Q: What chemical problem does this site on the bacterial DUF4255 domain-containing protein pose?

A: It mixes positively charged loop residues, an acidic loop, polar helix residues and exposed tyrosines, so a binder must reconcile charge, hydrogen bonding and nonpolar packing on one surface. All structures and binding outcomes here are computed, not measured.

Q: The target is: MTPLQLLDALEAFVKQETKDILLPVRVDRKSGENKERAAEVYKMRLPNKTAQTERVPYLLLQYIKSTDTQEQGQDPESECAVRIVAATYSEDESEGAMCVLNLLTRIRVALLKDGVVGGQFVLKSPLEMIVYPDSTAPYYLGEMMTKWAMPIIESEVQQIWQ

The starting minibinder, 66 residues long, is: NDEDYKVKEIEVDLSDIKDPEERKKRAKELKKEGEELKEKNPEIVDVDLMRISEFTYVFEIYIELN

Backbone model:
Amino acid sequence: MTPLQLLDALEAFVKQETKDILLPVRVDRKSGENKERAAEVYKMRLPNKTAQTERVPYLLLQYIKSTDTQEQGQDPESECAVRIVAATYSEDESEGAMCVLNLLTRIRVALLKDGVVGGQFVLKSPLEMIVYPDSTAPYYLGEMMTKWAMPIIESEVQQIWQ
Amino acid sequence: NDEDYKVKEIEVDLSDIKDPEERKKRAKELKKEGEELKEKNPEIVDVDLMRISEFTYVFEIYIELN
């Protein structure tokens, strides 16, 4: 099983868990119209052709690294790390950081409750979350570092690793 | 519509400032510099500053197309 399959599973999980959280969108420069929507979920990077602030509110899933280990006499372990970046917009300074905190907390609680995404990727400890205190209003940023036990890759050459 | 503007993005790395409070002060200074840029240049419709990672901020400068 691959990190791409994990990213797809995590994308589906995060979309489902946050679809009912409506967040402010920056006022349209031409119309002045106030809008809300659920955060858009992206994998790896934001689209190139538009300003990053126009993508807010968003959740960005970033593959960080994979680690395969086997201690002598133990079963092999495979781990994948994925960062979740959350960005929100709010003109209300007292609520600004709370919006990004609430968005990430919804995901945190759901991850800890279920513990598994895509039926096969198991959440590992620790689960770390931060909301950056020096974000520039009206934009706020936070992130969560997630680690996943990957299904074990069985190989005819596994004995060589020992 | 959105094609009525071009956007210039300028990334600013504040990793040399380790103190989060001093970094926040520097980000506020950058925001003020962006507002001054808008005031001095009538073709600039808007200037945004947004944090995009632990140490990196982006200016987005919206320039009216002629």
């Amino acid at each position: 099983m691959t990190p791409l399959q994990l990213l797809d599973a995590l994308e589906a999980f995060v979309k489902q868990e946050t679809k009912d959280i409506l967040l402010p969108v920056r006022v349209d420069r031409k119309s002045g119209e106030n809008k809300e929507r659920a955060a858009e979920v992206y994998k790896m990077r934001l689209p190139n052709k538009t300003a990053q602030t126009e993508r807010v509110p968003y959740l960005l899933l970033q593959y960080i690294k994979s680690t395969d280990t086997q201690e002598q006499g133990q079963d092999p372990e495979s781990e994948c790390a994925v960062r979740i970046v959350a960005a929100t917009y709010s003109e209300d300074e007292s609520e600004g950081a709370m919006c990004v905190l609430n968005l990430l907390t919804r995901i945190r609680v759901a991850l800890l409750k279920d513990g598994v995404v895509g039926g096969q990727f198991v959440l590992k400890s620790p689960l770390e979350m931060i909301v950056y205190p020096d974000s520039t209003a009206p934009y706020y940023l936070g992130e969560m570092m997630t680690k996943w036990a990957m299904p074990i890759i069985e190989s005819e050459v596994q004995q060589i690793w020992q | 519509n959105d094609e009525d503007y071009k956007v210039k993005e300028i990334e600013v790395d504040l990793s040399d400032i380790k103190d989060p409070e001093e970094r926040k002060k520097r980000a506020k200074e950058l925001k003020k510099e962006g507002e001054e840029l808008k005031e001095k240049n009538p073709e600039i419709v808007d200037v945004d500053l947004m944090r995009i990672s632990e140490f990196t901020y982006v200016f987005e400068i919206y320039i009216e197309l002629n």

Trial 1 is D46Q, in the binder's second strand, where the aspartate forms salt bridges with the target's R26 and R29. What happens?

A: It comes out level with the starting design in the prediction, so the start remains the current lead. Glutamine only grazes R26, and binder D48 loses its bridge to R29. This charge seems individually dispensable.

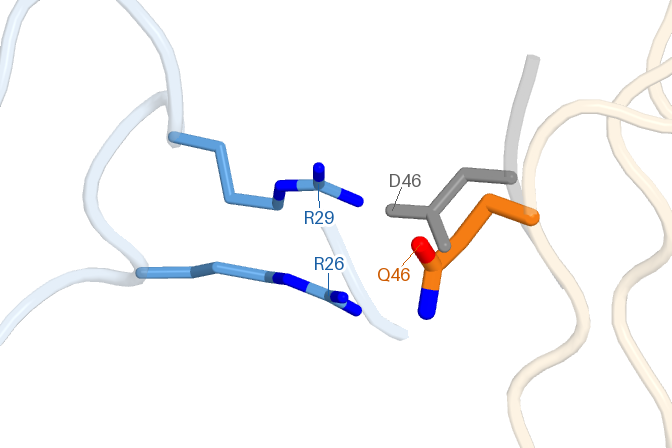
D46Q near target R26 and R29, with the old side chain gray, the new one orange and target residues blue. In every panel, a dashed line is a polar contact in that particular model; only those that persist from model to model count as bonds in the text.

Q: Trial 2 is D48G, on the same strand. This aspartate also pairs with target R26 and R29, and rests against Y139.

A: The variant comes out far behind in the prediction, with no reliable placement on the target. Glycine removes charge and packing together, and may also loosen the strand.

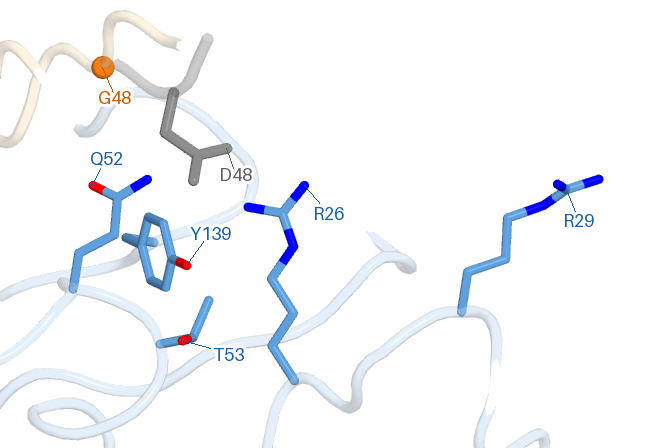
D48G with target R26, R29, Q52, T53 and Y139.

Q: Trial 3 combines D48M, at that arginine-facing position, with R23V, in the helix, where the arginine pairs with target D134.

A: The pair falls behind in the prediction, and its docking is uncertain. Each replacement removes a charge complementary to the target, but their effects cannot be separated.

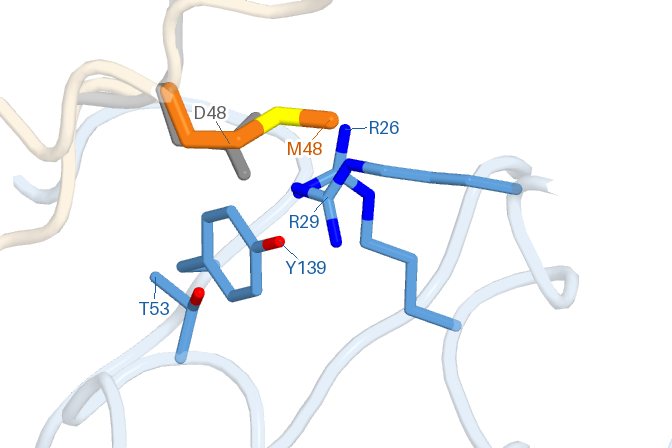
D48M overlaid on the current lead's pose, with target R26, R29, T53 and Y139.

Q: What about trial 4, D48E, which lengthens the acid facing target R26, R29 and Y139?

A: The prediction puts it level, and it is not kept. Glutamate preserves the salt bridges and packing and adds a hydrogen bond to Y139, while binder M50 slips off target Q52. Either acid apparently fits.

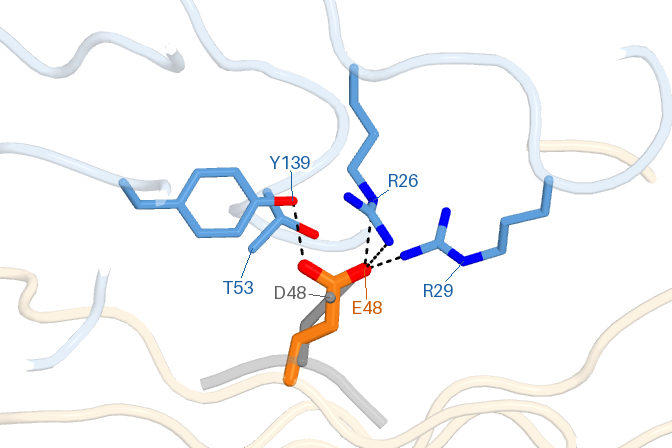
D48E with target R26, R29, T53 and Y139.

Q: Trial 5 makes E9K and E54L. Binder E9, in the first strand, hydrogen-bonds to the backbone of target Q52; binder E54, in a loop, lies against target Y132.

A: This one comes out far behind in the prediction, without a dependable binding arrangement. Losing these acids makes the binder more positive, which may suit an arginine-bearing site poorly, though either replacement could be responsible.

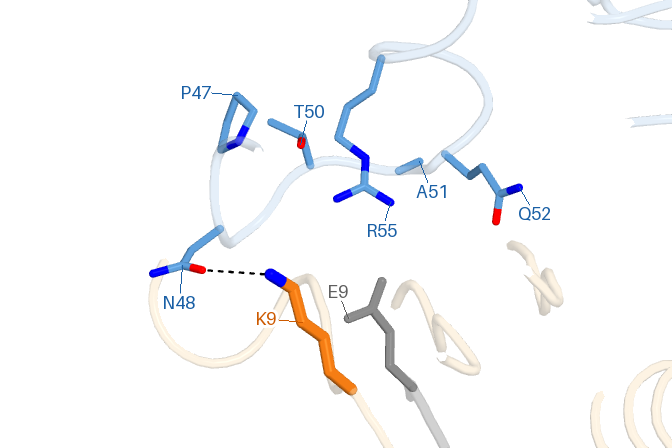
E9K with target P47, N48, T50, A51, Q52 and R55.

Q: Trial 6 brings M50V and S53T to the second strand. The methionine nestles among target Q52, T53, V56 and Y139, while the serine brushes L141.

A: In the prediction they land far behind, and no clear docking emerges. Valine may be too short to fill methionine's place, although the threonine could also contribute.

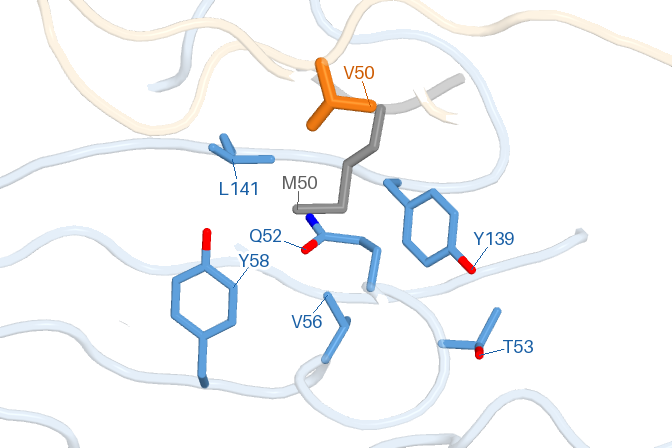
M50V with target Q52, T53, V56, Y58, Y139 and L141.

Q: Trial 7 is Y57D, in the third strand. The tyrosine hydrogen-bonds to target D134, including its backbone. How does aspartate fare?

A: It comes out far behind in the prediction, with its position on the target unresolved. Aspartate probably lacks the reach, cannot donate tyrosine's hydrogen bond, and brings negative charge toward another acid.

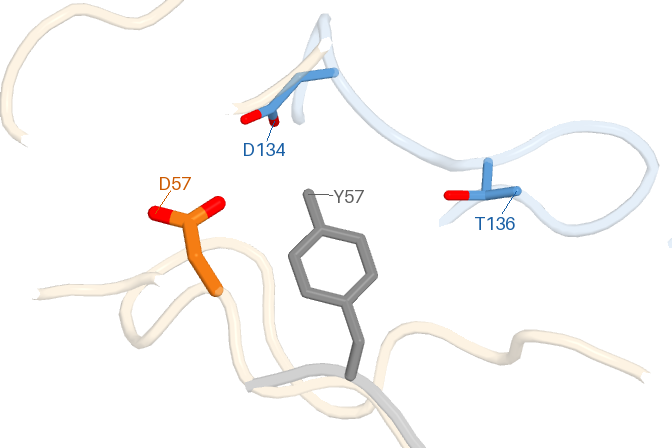
Y57D overlaid on the current lead's pose, with target D134 and T136.

Q: Trial 8 pairs K31N with E60I. The helix lysine bonds to the backbone of target A137. The third-strand glutamate lies along target A51, Q52 and T53, hydrogen-bonding to the last two.

A: The prediction shows a tie, so neither is adopted. Asparagine skims target T136 and isoleucine packs against T53. Binder Y62 gains contact with target R26, while binder D48 loses its R29 bridge. Nonpolar packing may offset the missing hydrogen bonds.

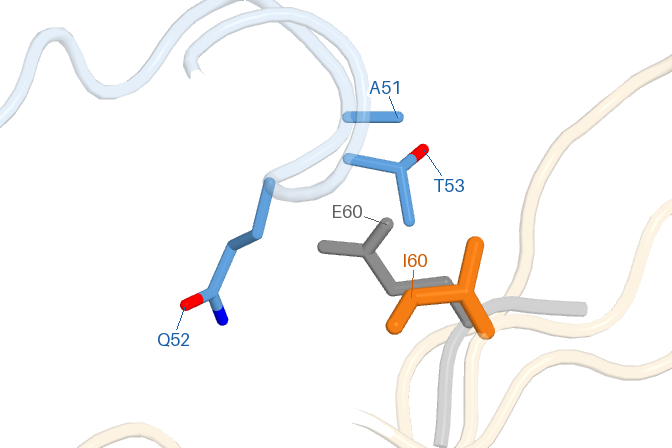
E60I with target A51, Q52 and T53.

Q: Trial 9 is M50L with R51Y. The methionine sits among target Q52, T53, V56 and Y139; the neighboring arginine lies across Y132 and L141 and pairs with D134.

A: Together they come out far behind in the prediction, lacking a trustworthy bound structure. Branched leucine may fit worse than flexible methionine, or the rigid tyrosine ring may crowd the target.

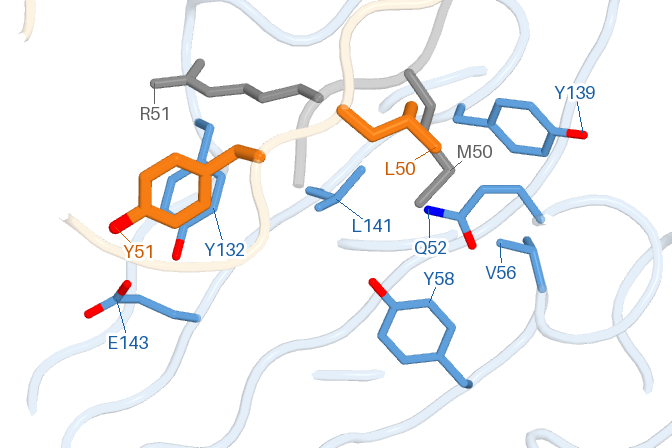
M50L and R51Y with target Q52, V56, Y58, Y132, Y139, L141 and E143.

Q: Trial 10 makes R23E and Y57K. Both original residues engage target D134, by salt bridge and hydrogen bonding respectively.

A: The prediction leaves this variant far behind, with no settled placement. Glutamate may repel D134, and lysine may be a poor substitute for the tyrosine ring despite its complementary charge. Neither effect is isolated.

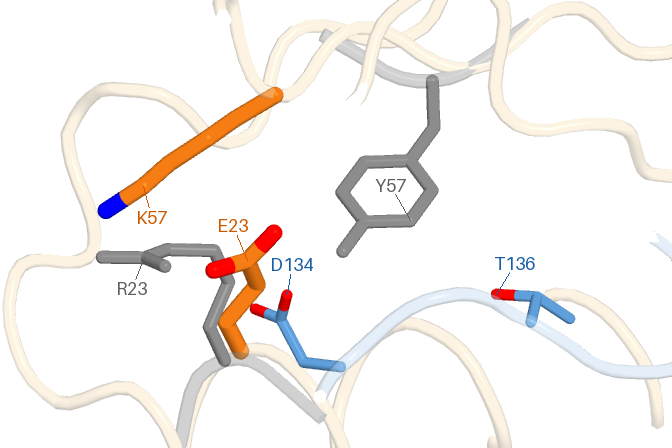
Y57K and R23E overlaid on the current lead's pose, with target D134 and T136.

Q: Trial 11, E9D, shortens the acid that bonds to the backbone of target Q52. Does that matter?

A: It finishes level in the prediction and is not retained. Aspartate scarcely reaches Q52, while binder D48 picks up contact with target T53. That backbone hydrogen bond appears to contribute little.

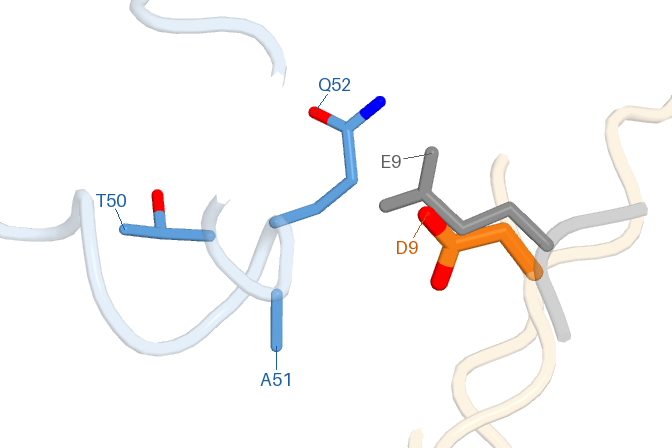
E9D with target T50, A51 and Q52.

Q: Trial 12 combines Y5L and R23Q. The first-strand tyrosine leans on target K30, and the arginine pairs with target D134.

A: Again the prediction is about even, leaving the start as the current lead. Neither new residue keeps a lasting target contact. Binder D48 also loses its bridge to R29, binder R51 its bridge to D134, and binder E60 its bond to the T53 backbone. The contacts don't explain why this costs so little.

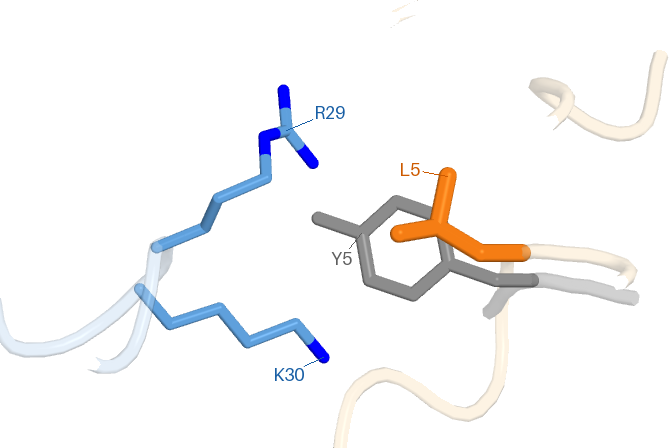
Y5L with target R29 and K30.

Q: Trial 13 is N1D with E60H. The terminal asparagine grazes target K30, and the glutamate holds the target's A51 to T53 stretch.

A: These come out behind in the prediction, with uncertain docking. Since isoleucine is tolerated at position 60 in trial 8, lost charge alone seems an unlikely cause. Histidine's shape or the terminal replacement may matter.

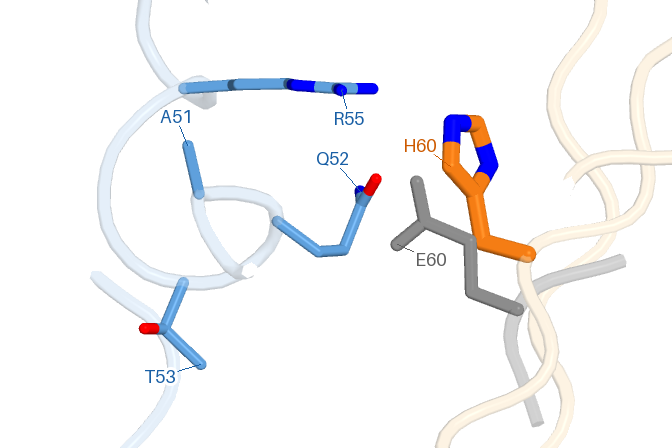
E60H with target A51, Q52, T53 and R55.

Q: Trial 14 makes E3D and Y62F. The loop glutamate has no persistent target contact. The third-strand tyrosine rests on target R29 and hydrogen-bonds to target R29, T53 and E54.

A: This pair comes out ahead in the prediction and becomes the current lead. Binder D3 remains unengaged, while F62 packs against target R29 and A51. The ring may sit better without a hydroxyl that must shed water on binding, but E3D could contribute indirectly.

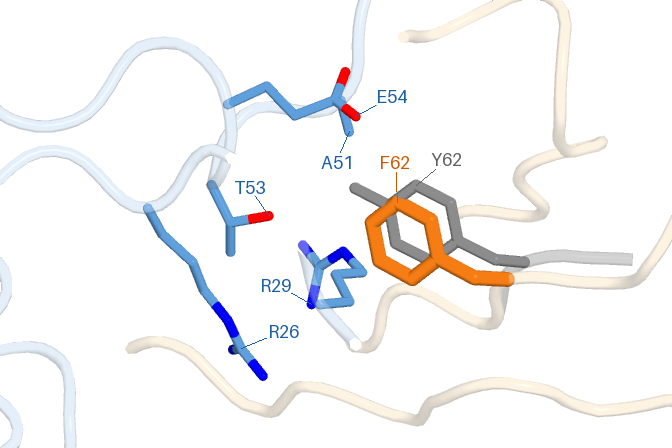
Y62F with target R26, R29, A51, T53 and E54.

Q: Trial 15 adds N1S and D48E. In the current lead, N1 has no regular target contact, while D48 pairs with target R26 and R29, touches T53 and Y139, and hydrogen-bonds to Y139.

A: The prediction puts it ahead, and both replacements carry forward. Serine brushes target E54. Glutamate keeps the aspartate's interactions and also packs against R26. Binder D4 now forms a salt bridge with target K30, and binder Y5 rests on R29. Longer reach may help, but D48E alone ties in trial 4, so the gain may depend on N1S or the changed background.

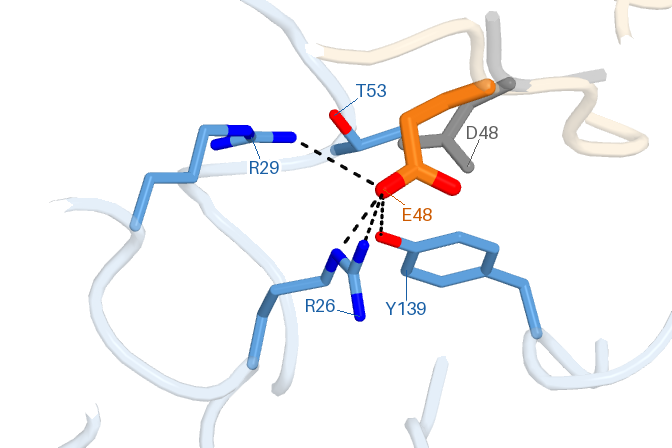
D48E with target R26, R29, T53 and Y139.

Q: Trial 16 is Y5E with E48V. The tyrosine lies on target R29, and the glutamate engages target R26, R29, T53 and Y139.

A: It comes out behind the current lead in the prediction. Binder E5 forms a salt bridge with R29, but V48 retains only Y139. Binder D46 loses R29 and D4 stops packing on K30, although M50 gains target Y58 and E60 gains Q52. The new bridge apparently cannot make up for the lost acid and ring.

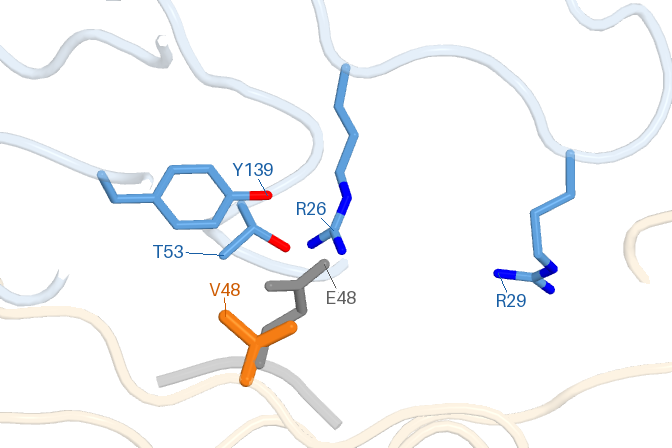
E48V with target R26, R29, T53 and Y139.

Q: Trial 17 combines Y5E, replacing the ring on target R29, with E54L, replacing the binder glutamate against target Y132.

A: Here the prediction is far behind, with no credible docking. E54L also features in the large setback of trial 5, which casts suspicion on it, though it is never tested alone. That loop may need a polar or acidic residue.

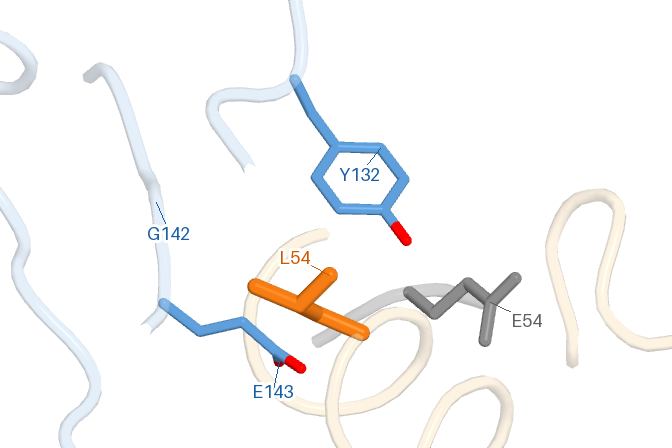
E54L with target Y132, G142 and E143.

Q: Trial 18 is Y5S alone, putting a small side chain where the ring meets target R29.

A: Serine comes out behind in the prediction and makes no lasting target contact. Binder D4 stops packing on K30, and binder E48 loses its R26 packing and Y139 hydrogen bond. Bulk here may steady nearby contacts, consistent with leucine being tolerated in trial 12.

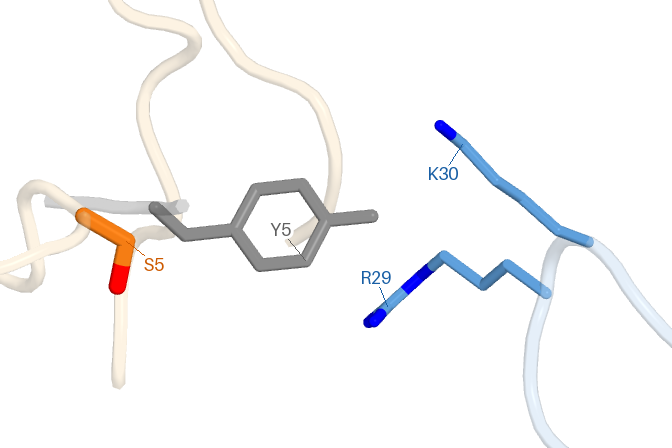
Y5S with target R29 and K30.

Q: Trial 19 is R51L. The arginine lies across target Y132 and L141 and forms a salt bridge with D134. What follows?

A: Leucine comes out ahead in the prediction and is kept. It packs against target Y132, D134, S135 and L141, while binder L49 loses target T136 and M50 loses Q52. A compact nonpolar side chain probably suits this patch better than a charged one, and binder R23 still pairs with D134.

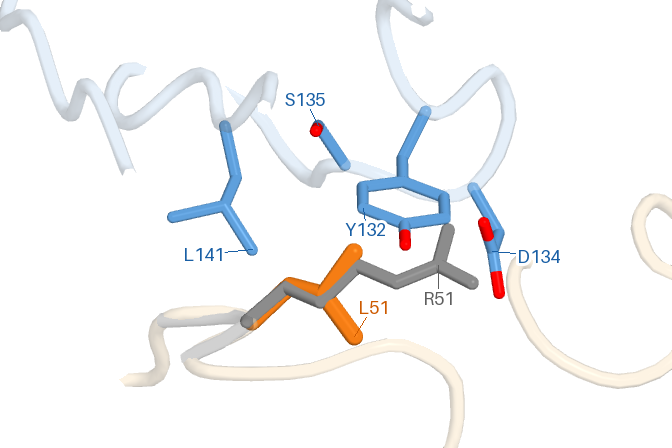
R51L with target Y132, D134, S135 and L141.

Q: Which design is best overall?

A: The one from trial 19, carrying N1S, E3D, D48E, R51L and Y62F. It comes out far ahead of the start in the prediction, with a confidently modelled interface.

Its sequence is: SDDDYKVKEIEVDLSDIKDPEERKKRAKELKKEGEELKEKNPEIVDVELMLISEFTYVFEIFIELN

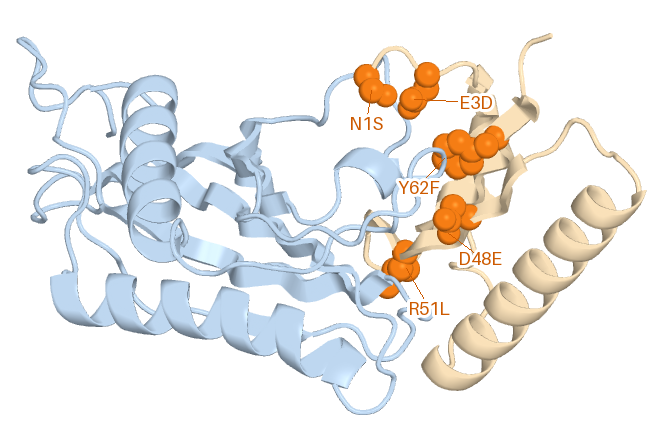
The final complex, with the target pale blue, the binder pale orange and side chains that differ from the start as orange spheres.

Q: What does this target want from a binder?

A: The predictions favor an acid at binder position 48, facing target R26 and R29, and leucine at 51, against target Y132 and L141. Tyrosine is favored at 57, bonding to the backbone of target D134, and a bulky residue at 5, beside target R29. With less certainty, because the evidence comes from paired replacements, they favor methionine at 50 against target V56 and Y139, phenylalanine at 62 against target R29 and A51, and keeping the binder's E54.

They disfavor glycine at 48, aspartate at 57 and serine at 5, and more tentatively, nonpolar residues at 48 or 54 and branched ones at 50. Binder positions 9 and 46 tolerate conservative changes. Overall, predicted binding benefits from well-fitted nonpolar packing around a few well-placed polar groups, and an extra salt bridge or hydrogen bond is no guarantee of improvement.